Designing a minibinder against a bacterial DUF86 domain-containing protein

Target sequence: MLDTSRIAERLSLIRGNSRILERDYKDQPKDRFFKDEMFNASAERLLQTAIQACIDISNHIIASLGLKKPKEDTAETFRILYKEGILPEDFAKTMVSITGYRNVLVHGYLDVDKEETYKNINFHLDDLAQFAKYIEEFLERYEAKMKR

Starting binder sequence: MDEEELNEKLLKKLNEEYDEDYEELQMIMAASFPALYGVMKEGKIDSKTFLEVLRKFNEIEKRYLEKIVNDEEIDFEKVAEEFYKVIEEAMKR

Predicted starting complex, target first:
């Protein structure tokens, strides 16, 4: 059984972080990510936690559907969502690419590729919002099926 | 334990089953950051202090990740309180 409250919390986080990133970080000079430590650290934290929320939602759905969680690569969760009809194929590939940025489980102020931070913020915030929309659409279908 | 050992144990645990404690910890971390960001934007702490708080956030996360891999019980209200206390202490400097 899906925990819709858990999913809703993560969707709210994804949308909230994306709004902050769009407002304060998108279209800023690339060089700022390399030269302003506070600016970069906050951008990384906002982006990383939004990406992790996408992964957490996906893993929860996979577990709730009784499917086998991938052993080695959390990006495989998005391919499973495609196979289940939750995400389109091209979009699942986009999410796999985005989550390559976040494929570290434990990190402090580890050396994150600042160029990837800049690219994700400037070119992939709409993808994070679109992920949330696909999940909402799935939840609507799931709830309709459960009412039958 | 060191970070490499912790990462190995955490990956094994997450690959075996869906782990609610891990996801709750991640959510508390993610929710605590907008509060810190707001305090910095309001000018109540400077950039140096902001970065020190982020380092402390990571230290707290590591302690609770160790509890997760050791199957220890976690009081998530206490976890949230730890993060907010770090912010409060930073504002007093």
């Amino acid at each position: 059984m899906l925990d819709t409250s858990r999913i809703a919390e993560r969707l709210s986080l994804i949308r909230g972080n994306s709004r902050i990133l769009e407002r304060d970080y998108k279209d800023q000079p690339k060089d700022r990510f390399f030269k302003d430590e506070m600016f970069n650290a906050s951008a990384e934290r906002l982006l990383q936690t939004a990406i992790q929320a996408c992964i957490d939602i996906s893993n929860h759905i996979i577990a709730s559907l009784g499917l086998k969680k991938p052993k080695e690569d959390t990006a495989e969760t998005f391919r499973i969502l495609y196979k289940e009809g939750i995400l389109p194929e091209d979009f699942a590939k986009t999410m796999v690419s985005i989550t390559g940025y976040r494929n570290v489980l434990v990190h402090g102020y580890l050396d994150v590729d600042k160029e990837e931070t800049y690219k994700n913020i400037n070119f992939h915030l709409d993808d994070l919002a679109q992920f949330a929309k696909y999940i909402e659409e799935f939840l609507e279908r799931y709830e309709a099926k459960m009412k039958r | 334990m060191d970070e490499e050992e912790l990462n190995e144990k955490l990956l094994k645990k997450l690959n075996e089953e869906y782990d609610e404690d891990y996801e709750e910890l991640q959510m508390i971390m993610a929710a605590s950051f907008p509060a810190l960001y707001g305090v910095m934007k309001e000018g109540k702490i400077d950039s140096k202090t902001f970065l020190e708080v982020l380092r402390k956030f990571n230290e707290i996360e590591k302690r609770y990740l160790e509890k997760i891999v050791n199957d220890e019980e976690i009081d998530f209200e206490k976890v949230a309180e730890e993060f907010y206390k770090v912010i409060e202490e930073a504002m007093k400097r």

Nothing here was measured at the bench: all structures and all effects on binding are computed predictions.

Step 1. Problem: Does Y37V leave the target bound more firmly than the starting design does? Solution: No, less firmly, by prediction. In helix 2, binder Tyr37 lies against target Ile20, Tyr25 and Ser42 and hydrogen-bonds to Asp24. Valine reaches only target Leu46, and binder Asn58 also loses its hydrogen bond to target Arg45. The site seems to need tyrosine's reach and perhaps its hydroxyl. The starting design remains the parent, meaning the best design so far.

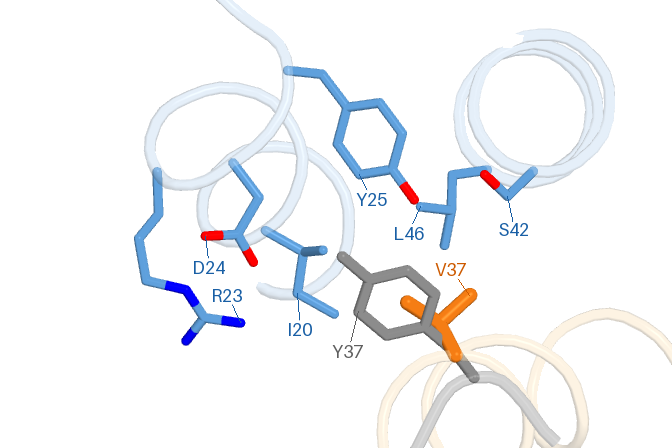
Y37V among target Ile20, Asp24, Tyr25, Ser42 and Leu46, with the old side chain gray, the new one orange and target residues blue. In every panel, a dashed line is a polar contact in that particular model; the text goes by what most predictions agree on, which may be fewer bonds.

Step 2. Problem: Before Q26M goes on the order sheet, does it hurt binding? Solution: No, it is predicted to help. Both glutamine and methionine at this helix 2 position rest against target Gln52, so the contacts alone don't explain the gain. A flexible, nonpolar side chain may be cheaper to bury here than an amide. Q26M is carried forward.

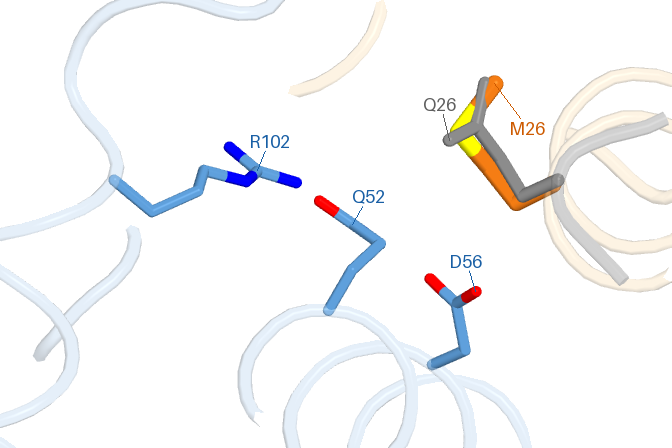
Q26M beside target Gln52, Asp56 and Arg102.

Step 3. Problem: Summarise the binding consequence of A30N. Solution: Predicted binding is about unaltered. Binder Ala30, in helix 2, touches target Leu13 and Thr49, while asparagine keeps only Leu13. Binder Tyr18 loses contacts, including its hydrogen bond to target His60, but binder Glu23 gains a salt bridge to target Arg10, which may compensate. The parent stays.

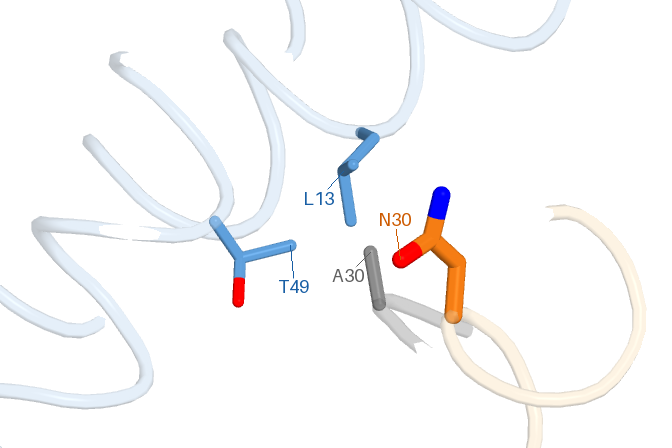
A30N with target Leu13 and Thr49.

Step 4. Problem: Will the target be bound less tightly after L6R, E23Y and E61R? Solution: Yes, less tightly, as modelled. In helix 1, arginine only grazes target Val106, where binder Leu6 sat closely. Binder Tyr23, in helix 2, cannot keep glutamate's salt bridge to target Arg6. In helix 3, binder Arg61 trades a salt bridge to target Arg45 and a hydrogen bond to His107 for a hydrogen bond to the Leu105 backbone. Lost charge pairing is a plausible cause, though no change is isolated. None is kept.

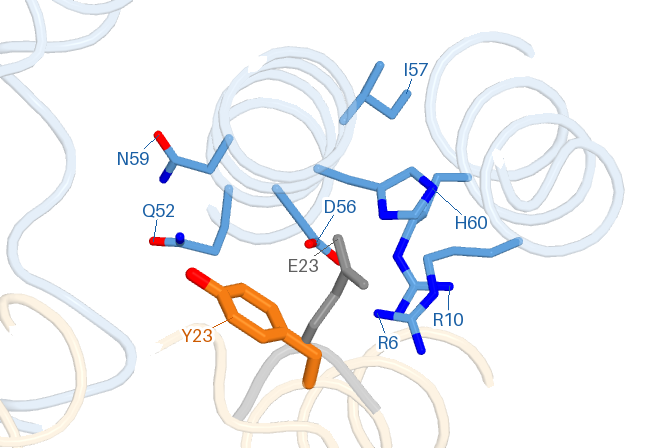
E23Y near target Arg6, Arg10, Asp56 and His60.

Step 5. Problem: Do N15D and S47E leave the target bound more firmly than the parent does? Solution: No, it is predicted to be held about as firmly. Binder Asn15, in helix 1, only skims a target loop, whereas aspartate meets that loop's Lys71 and hydrogen-bonds to the Glu72 backbone. Binder Glu47, in helix 3, keeps serine's contact with target Met38 but brings a negative charge near Asp36. The effects may cancel, or both may be small. The parent stays.

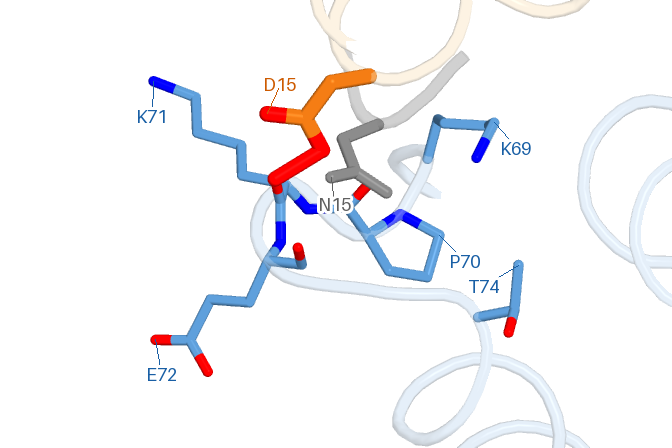
N15D by target Lys69, Pro70, Lys71 and Glu72.

Step 6. Problem: Before E4N and Y22F are ordered, do they hurt binding? Solution: No, the pair is computed to be essentially neutral. In helix 1, asparagine gives up binder Glu4's contact with target Tyr109. In helix 2, binder Phe22 settles against target Leu105, which tyrosine only brushed, and binder Lys62 picks up target Val106. This looks like an even trade, and neither change is kept.

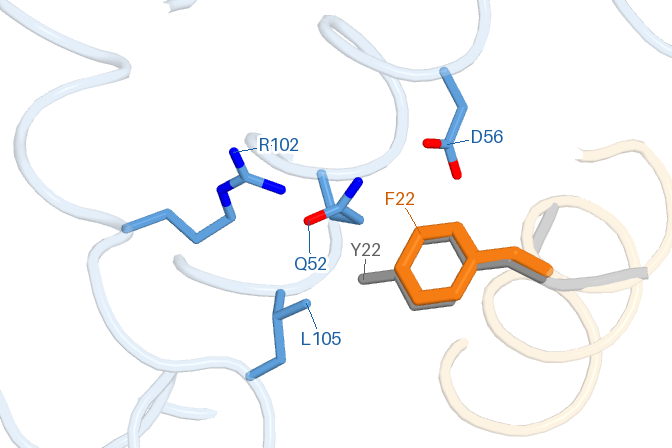
Y22F with target Gln52, Asp56, Arg102 and Leu105.

Step 7. Problem: Summarise what F50R does to binding. Solution: Predicted binding is greatly reduced. Binder Phe50, in helix 3, covers target Met38 and Ser42, whereas arginine scarcely reaches Met38. The binder shifts on the target, and its Tyr18 comes away from target His60 and Ala63. A charged group is probably a poor substitute for a nonpolar ring against methionine. The parent stays.

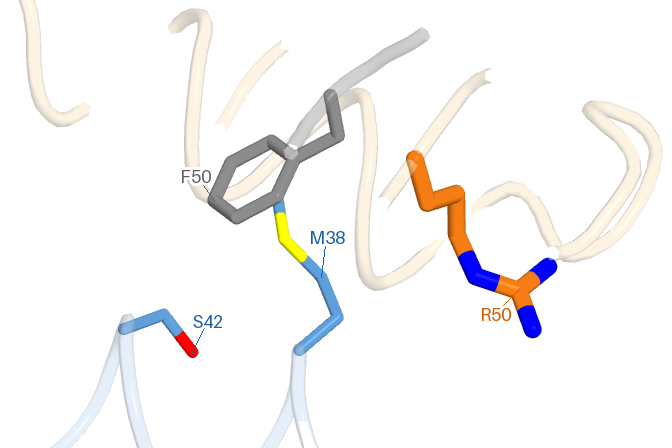
F50R beside target Met38 and Ser42.

Step 8. Problem: Will the target be bound less tightly after E4L and E61L? Solution: Yes, far less tightly, by prediction. In the parent, binder Glu4 touches target Tyr109, and binder Glu61 pairs with target Arg45 and hydrogen-bonds to His107. The variant cannot be placed reliably, so its contacts are unknown. Leucine can make neither polar interaction, and position 4 tolerated a change in step 6, so suspicion falls on E61L without proof. Both changes are dropped.

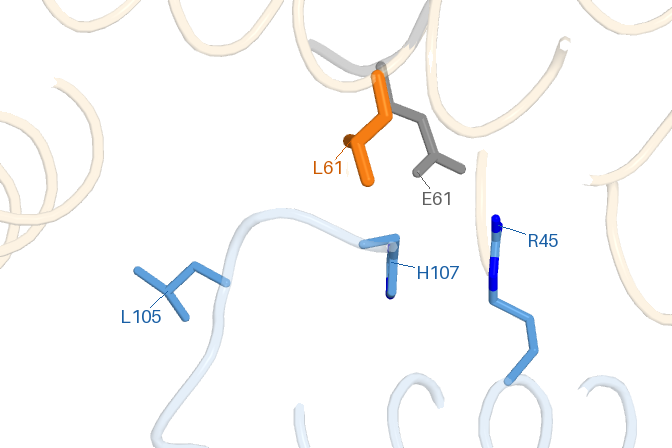
E61L, with the variant laid onto the parent's pose, near target Arg45, Leu105 and His107.

Step 9. Problem: Do E3D, E24D and S47E give a firmer hold on the target than the parent has? Solution: Yes, the modelled hold is firmer. In helix 1, binder Asp3 keeps glutamate's contacts with target Val106 and Tyr109. In helix 2, binder Asp24 forms a salt bridge to target Arg6, where glutamate merely brushed Arg10. Binder Glu47 again sits on target Met38 near Asp36, and binder Tyr37 gains a hydrogen bond to target Tyr25. The new salt bridge may contribute, but the credit belongs to the group. All three changes are carried forward.

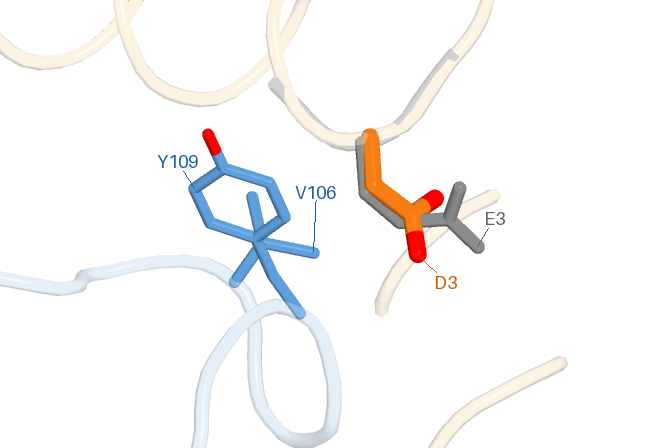
E3D with target Val106 and Tyr109.

Step 10. Problem: Before A30N is ordered on this parent, does it hurt binding? Solution: Yes, predicted binding suffers. Like alanine, binder Asn30 touches target Leu13 and Thr49, so the local contacts offer no explanation. Nearby, binder Glu23 switches its salt bridge from target Arg6 to Arg10, hinting that the larger residue disturbs the fit of helix 2. The parent stays.

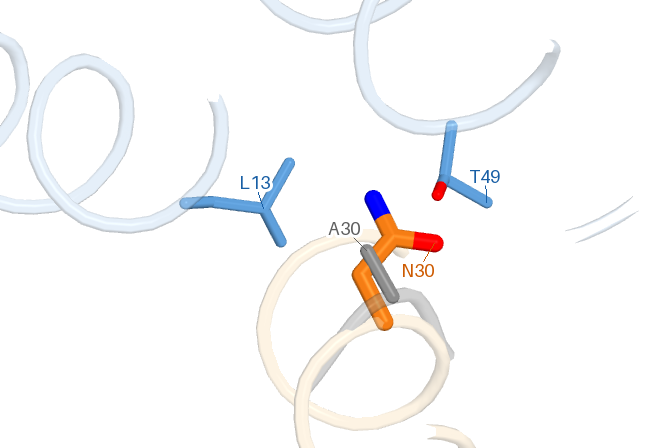
A30N beside target Leu13 and Thr49.

Step 11. Problem: Summarise the binding consequence of Y18R, E23N and E47K. Solution: Computed binding is greatly reduced. Tyr18, in a binder loop, lies against target Asn59, His60 and Ala63 and hydrogen-bonds to His60. Arginine loses all this and puts a positive charge near target Arg6. Binder Asn23 hydrogen-bonds to target Asp56 but forfeits the Arg6 salt bridge. Binder Lys47 gains a salt bridge to target Asp36, apparently too little to offset the losses. None is kept.

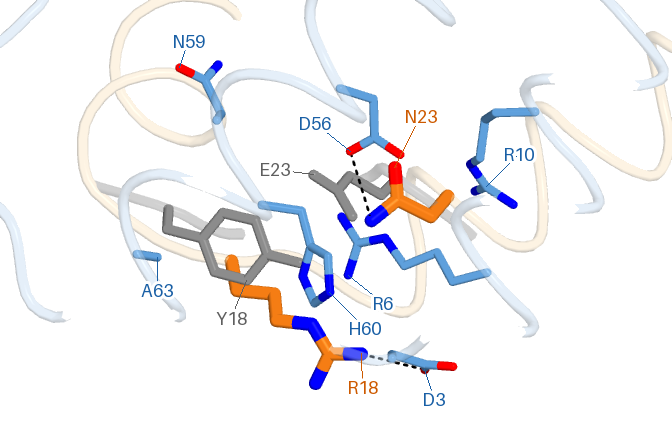
Y18R and E23N among target Arg6, Arg10, Asp56, Asn59, His60 and Ala63.

Step 12. Problem: Will the target be bound less tightly after L10K, E23R and D24W? Solution: Yes, it is expected to be bound far less tightly. In the parent, binder Leu10 in helix 1 meets target Leu105, while binder Glu23 and Asp24 both pair with target Arg6. No trustworthy arrangement emerges for the variant. Removing both acids, facing arginine with arginine and putting a charge into a nonpolar contact could each be costly. The parent stays.

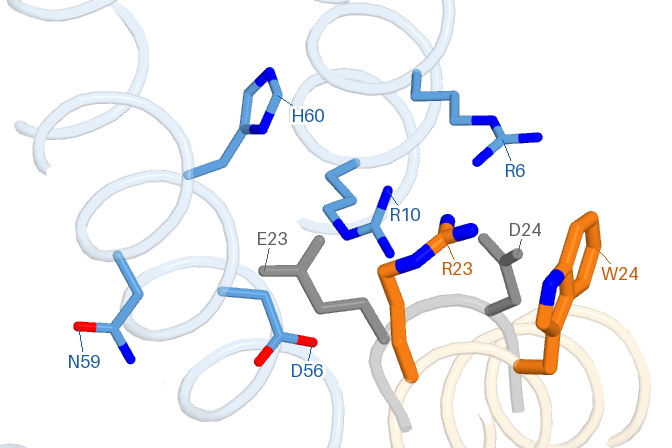
E23R and D24W near target Arg6, Arg10 and Asp56.

Step 13. Problem: Do M27F and L51M leave the target bound more firmly than the parent does? Solution: Yes, more firmly, by prediction. In helix 2, binder Phe27 meets the same target residues as methionine did, Glu9, Arg10 and Leu13, perhaps covering them better with its broad ring. In helix 3, binder Met51 extends leucine's contact with target Glu37 to Met38 and Ala41. Binder Asp24 also gains a salt bridge to target Arg10. The contributions cannot be separated, and both changes are carried forward.

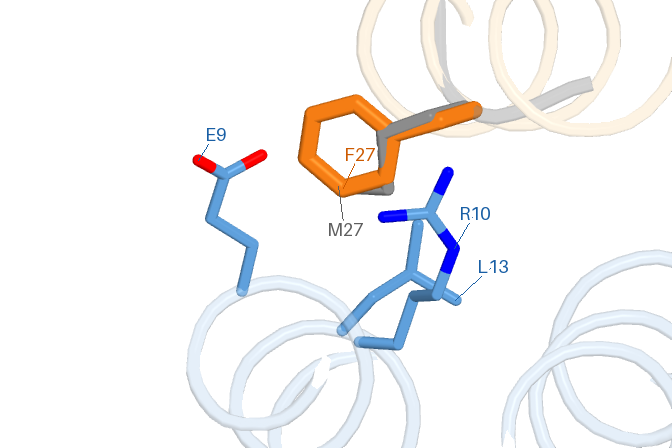
M27F with target Glu9, Arg10 and Leu13.

Step 14. Problem: Before L11N, E23G and A30N go on the order sheet, do they hurt binding? Solution: Yes, modelled binding suffers badly. In helix 1, asparagine nearly loses binder Leu11's contact with target Leu105. Binder Gly23 keeps the backbone hydrogen bond to target Arg10 but has no side chain for Arg6, and glycine tends to destabilise helices. Binder Asn30 retains target Thr49 but not Leu13. The losses probably add up, and the parent stays.

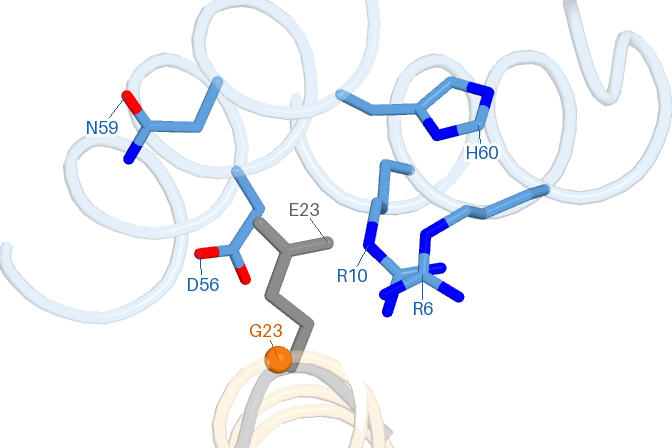
E23G near target Arg6, Arg10 and Asp56.

Step 15. Problem: Summarise what M40V and L65V do to binding. Solution: Predicted binding is reduced. Binder Val40, in helix 2, still touches target Met38, and binder Val65, in helix 3, meets target Val106, which leucine only grazed. These contacts don't account for the decline. Helix 1, however, loses contacts with target Tyr109 and the Leu105 backbone, so the branched valines may subtly alter how the helices sit. Neither is kept.

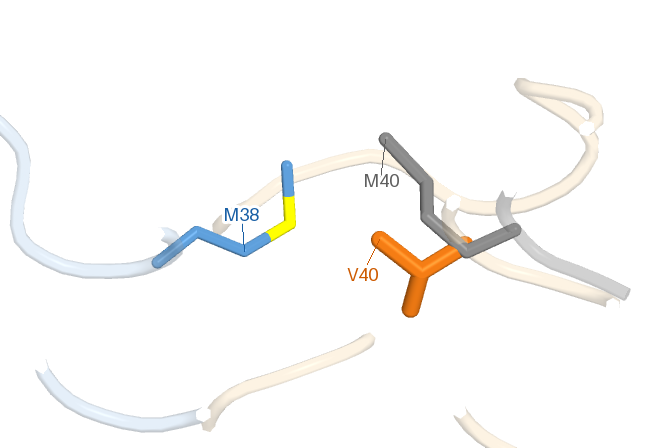
M40V beside target Met38.

Step 16. Problem: Will the target be bound less tightly after D3Q, L6A and N15Y? Solution: Yes, less tightly, as computed. Binder Gln3 and Ala6 both lose target Val106, and Gln3 also loses target Tyr109. Binder Tyr15 reaches further than asparagine, hydrogen-bonding to target Gln52 and lying against Lys71 and Glu72. The binder moves, and its Asn7 loses hydrogen bonds to the backbone of target Leu105 and Val106. The new contacts seem not to replace the old helix 1 grip. The parent stays.

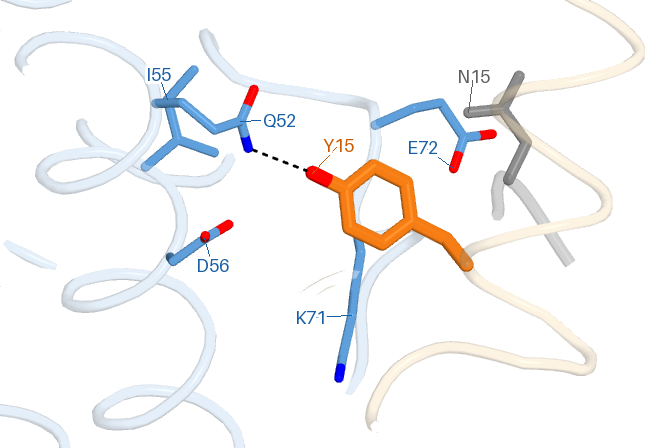
N15Y, with the old binder laid onto the new pose, near target Gln52, Lys71 and Glu72.

Step 17. Problem: Does A30N alone leave the target bound more firmly than the current parent does? Solution: No, less firmly, by prediction. Binder Asn30 keeps target Thr49 but loses Leu13. Its contacts differ from parent to parent, yet it never brings a gain, which suggests that a larger, polar side chain has little to offer this partly nonpolar spot. The change is dropped.

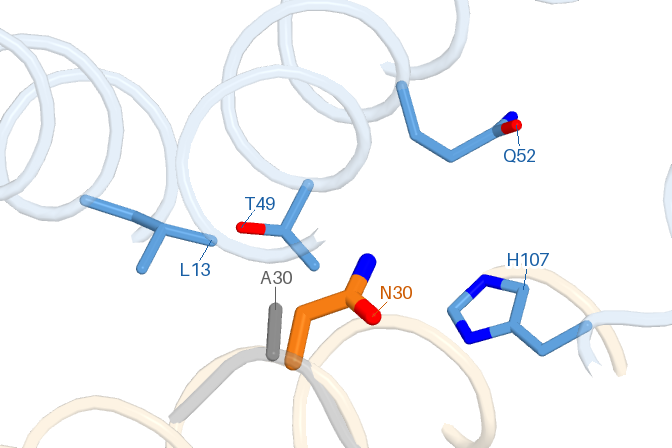
A30N among target Leu13, Thr49, Gln52 and His107.

The best design is the one from step 13, carrying E3D, E24D, Q26M, M27F, S47E and L51M. It is predicted to bind far better than the starting design, and its interface is modelled with confidence.

Final binder sequence: MDDEELNEKLLKKLNEEYDEDYEDLMFIMAASFPALYGVMKEGKIDEKTFMEVLRKFNEIEKRYLEKIVNDEEIDFEKVAEEFYKVIEEAMKR

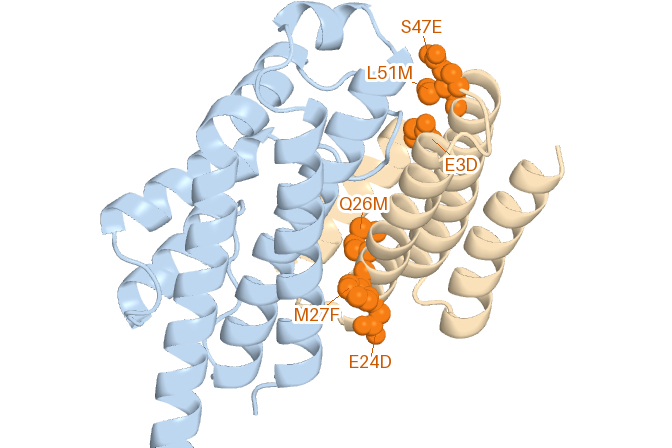
The whole final complex, with the target pale blue, the binder pale orange and the side chains that differ from the start as orange spheres.

What does this target want from a binder? The predictions favor acids facing its arginines: binder Glu20, Glu23 and Asp24 around target Arg6 and Arg10, and binder Glu61, supported by Asn58, at target Arg45. Every variant that replaces binder Glu23 or Glu61 fares worse, though always in company with other changes.

Along helix 2, they favor methionine at 26 against target Gln52, a small alanine at 30 by target Leu13 and Thr49, and tyrosine at 37 reaching target Asp24 and Tyr25. Binder Phe33 lies against target Ser42, Arg45 and Leu46, though no step tests it. In helix 3, they favor a nonpolar ring at 50 on target Met38, and binder Phe27 and Met51 are favored as a pair. Helix 1 holds the target's Leu105 and Val106 through binder Leu6, Leu10, Leu11 and the hydrogen bonds of Asn7, while binder Tyr18 supplies an aromatic contact at target His60.

The predictions argue against positive charges facing the target's arginines, charged or polar replacements at nonpolar contacts, a short side chain at binder position 37, asparagine at 30, and valines together at 40 and 65. They also show that gaining a contact need not improve a design, especially when established ones are lost along the way.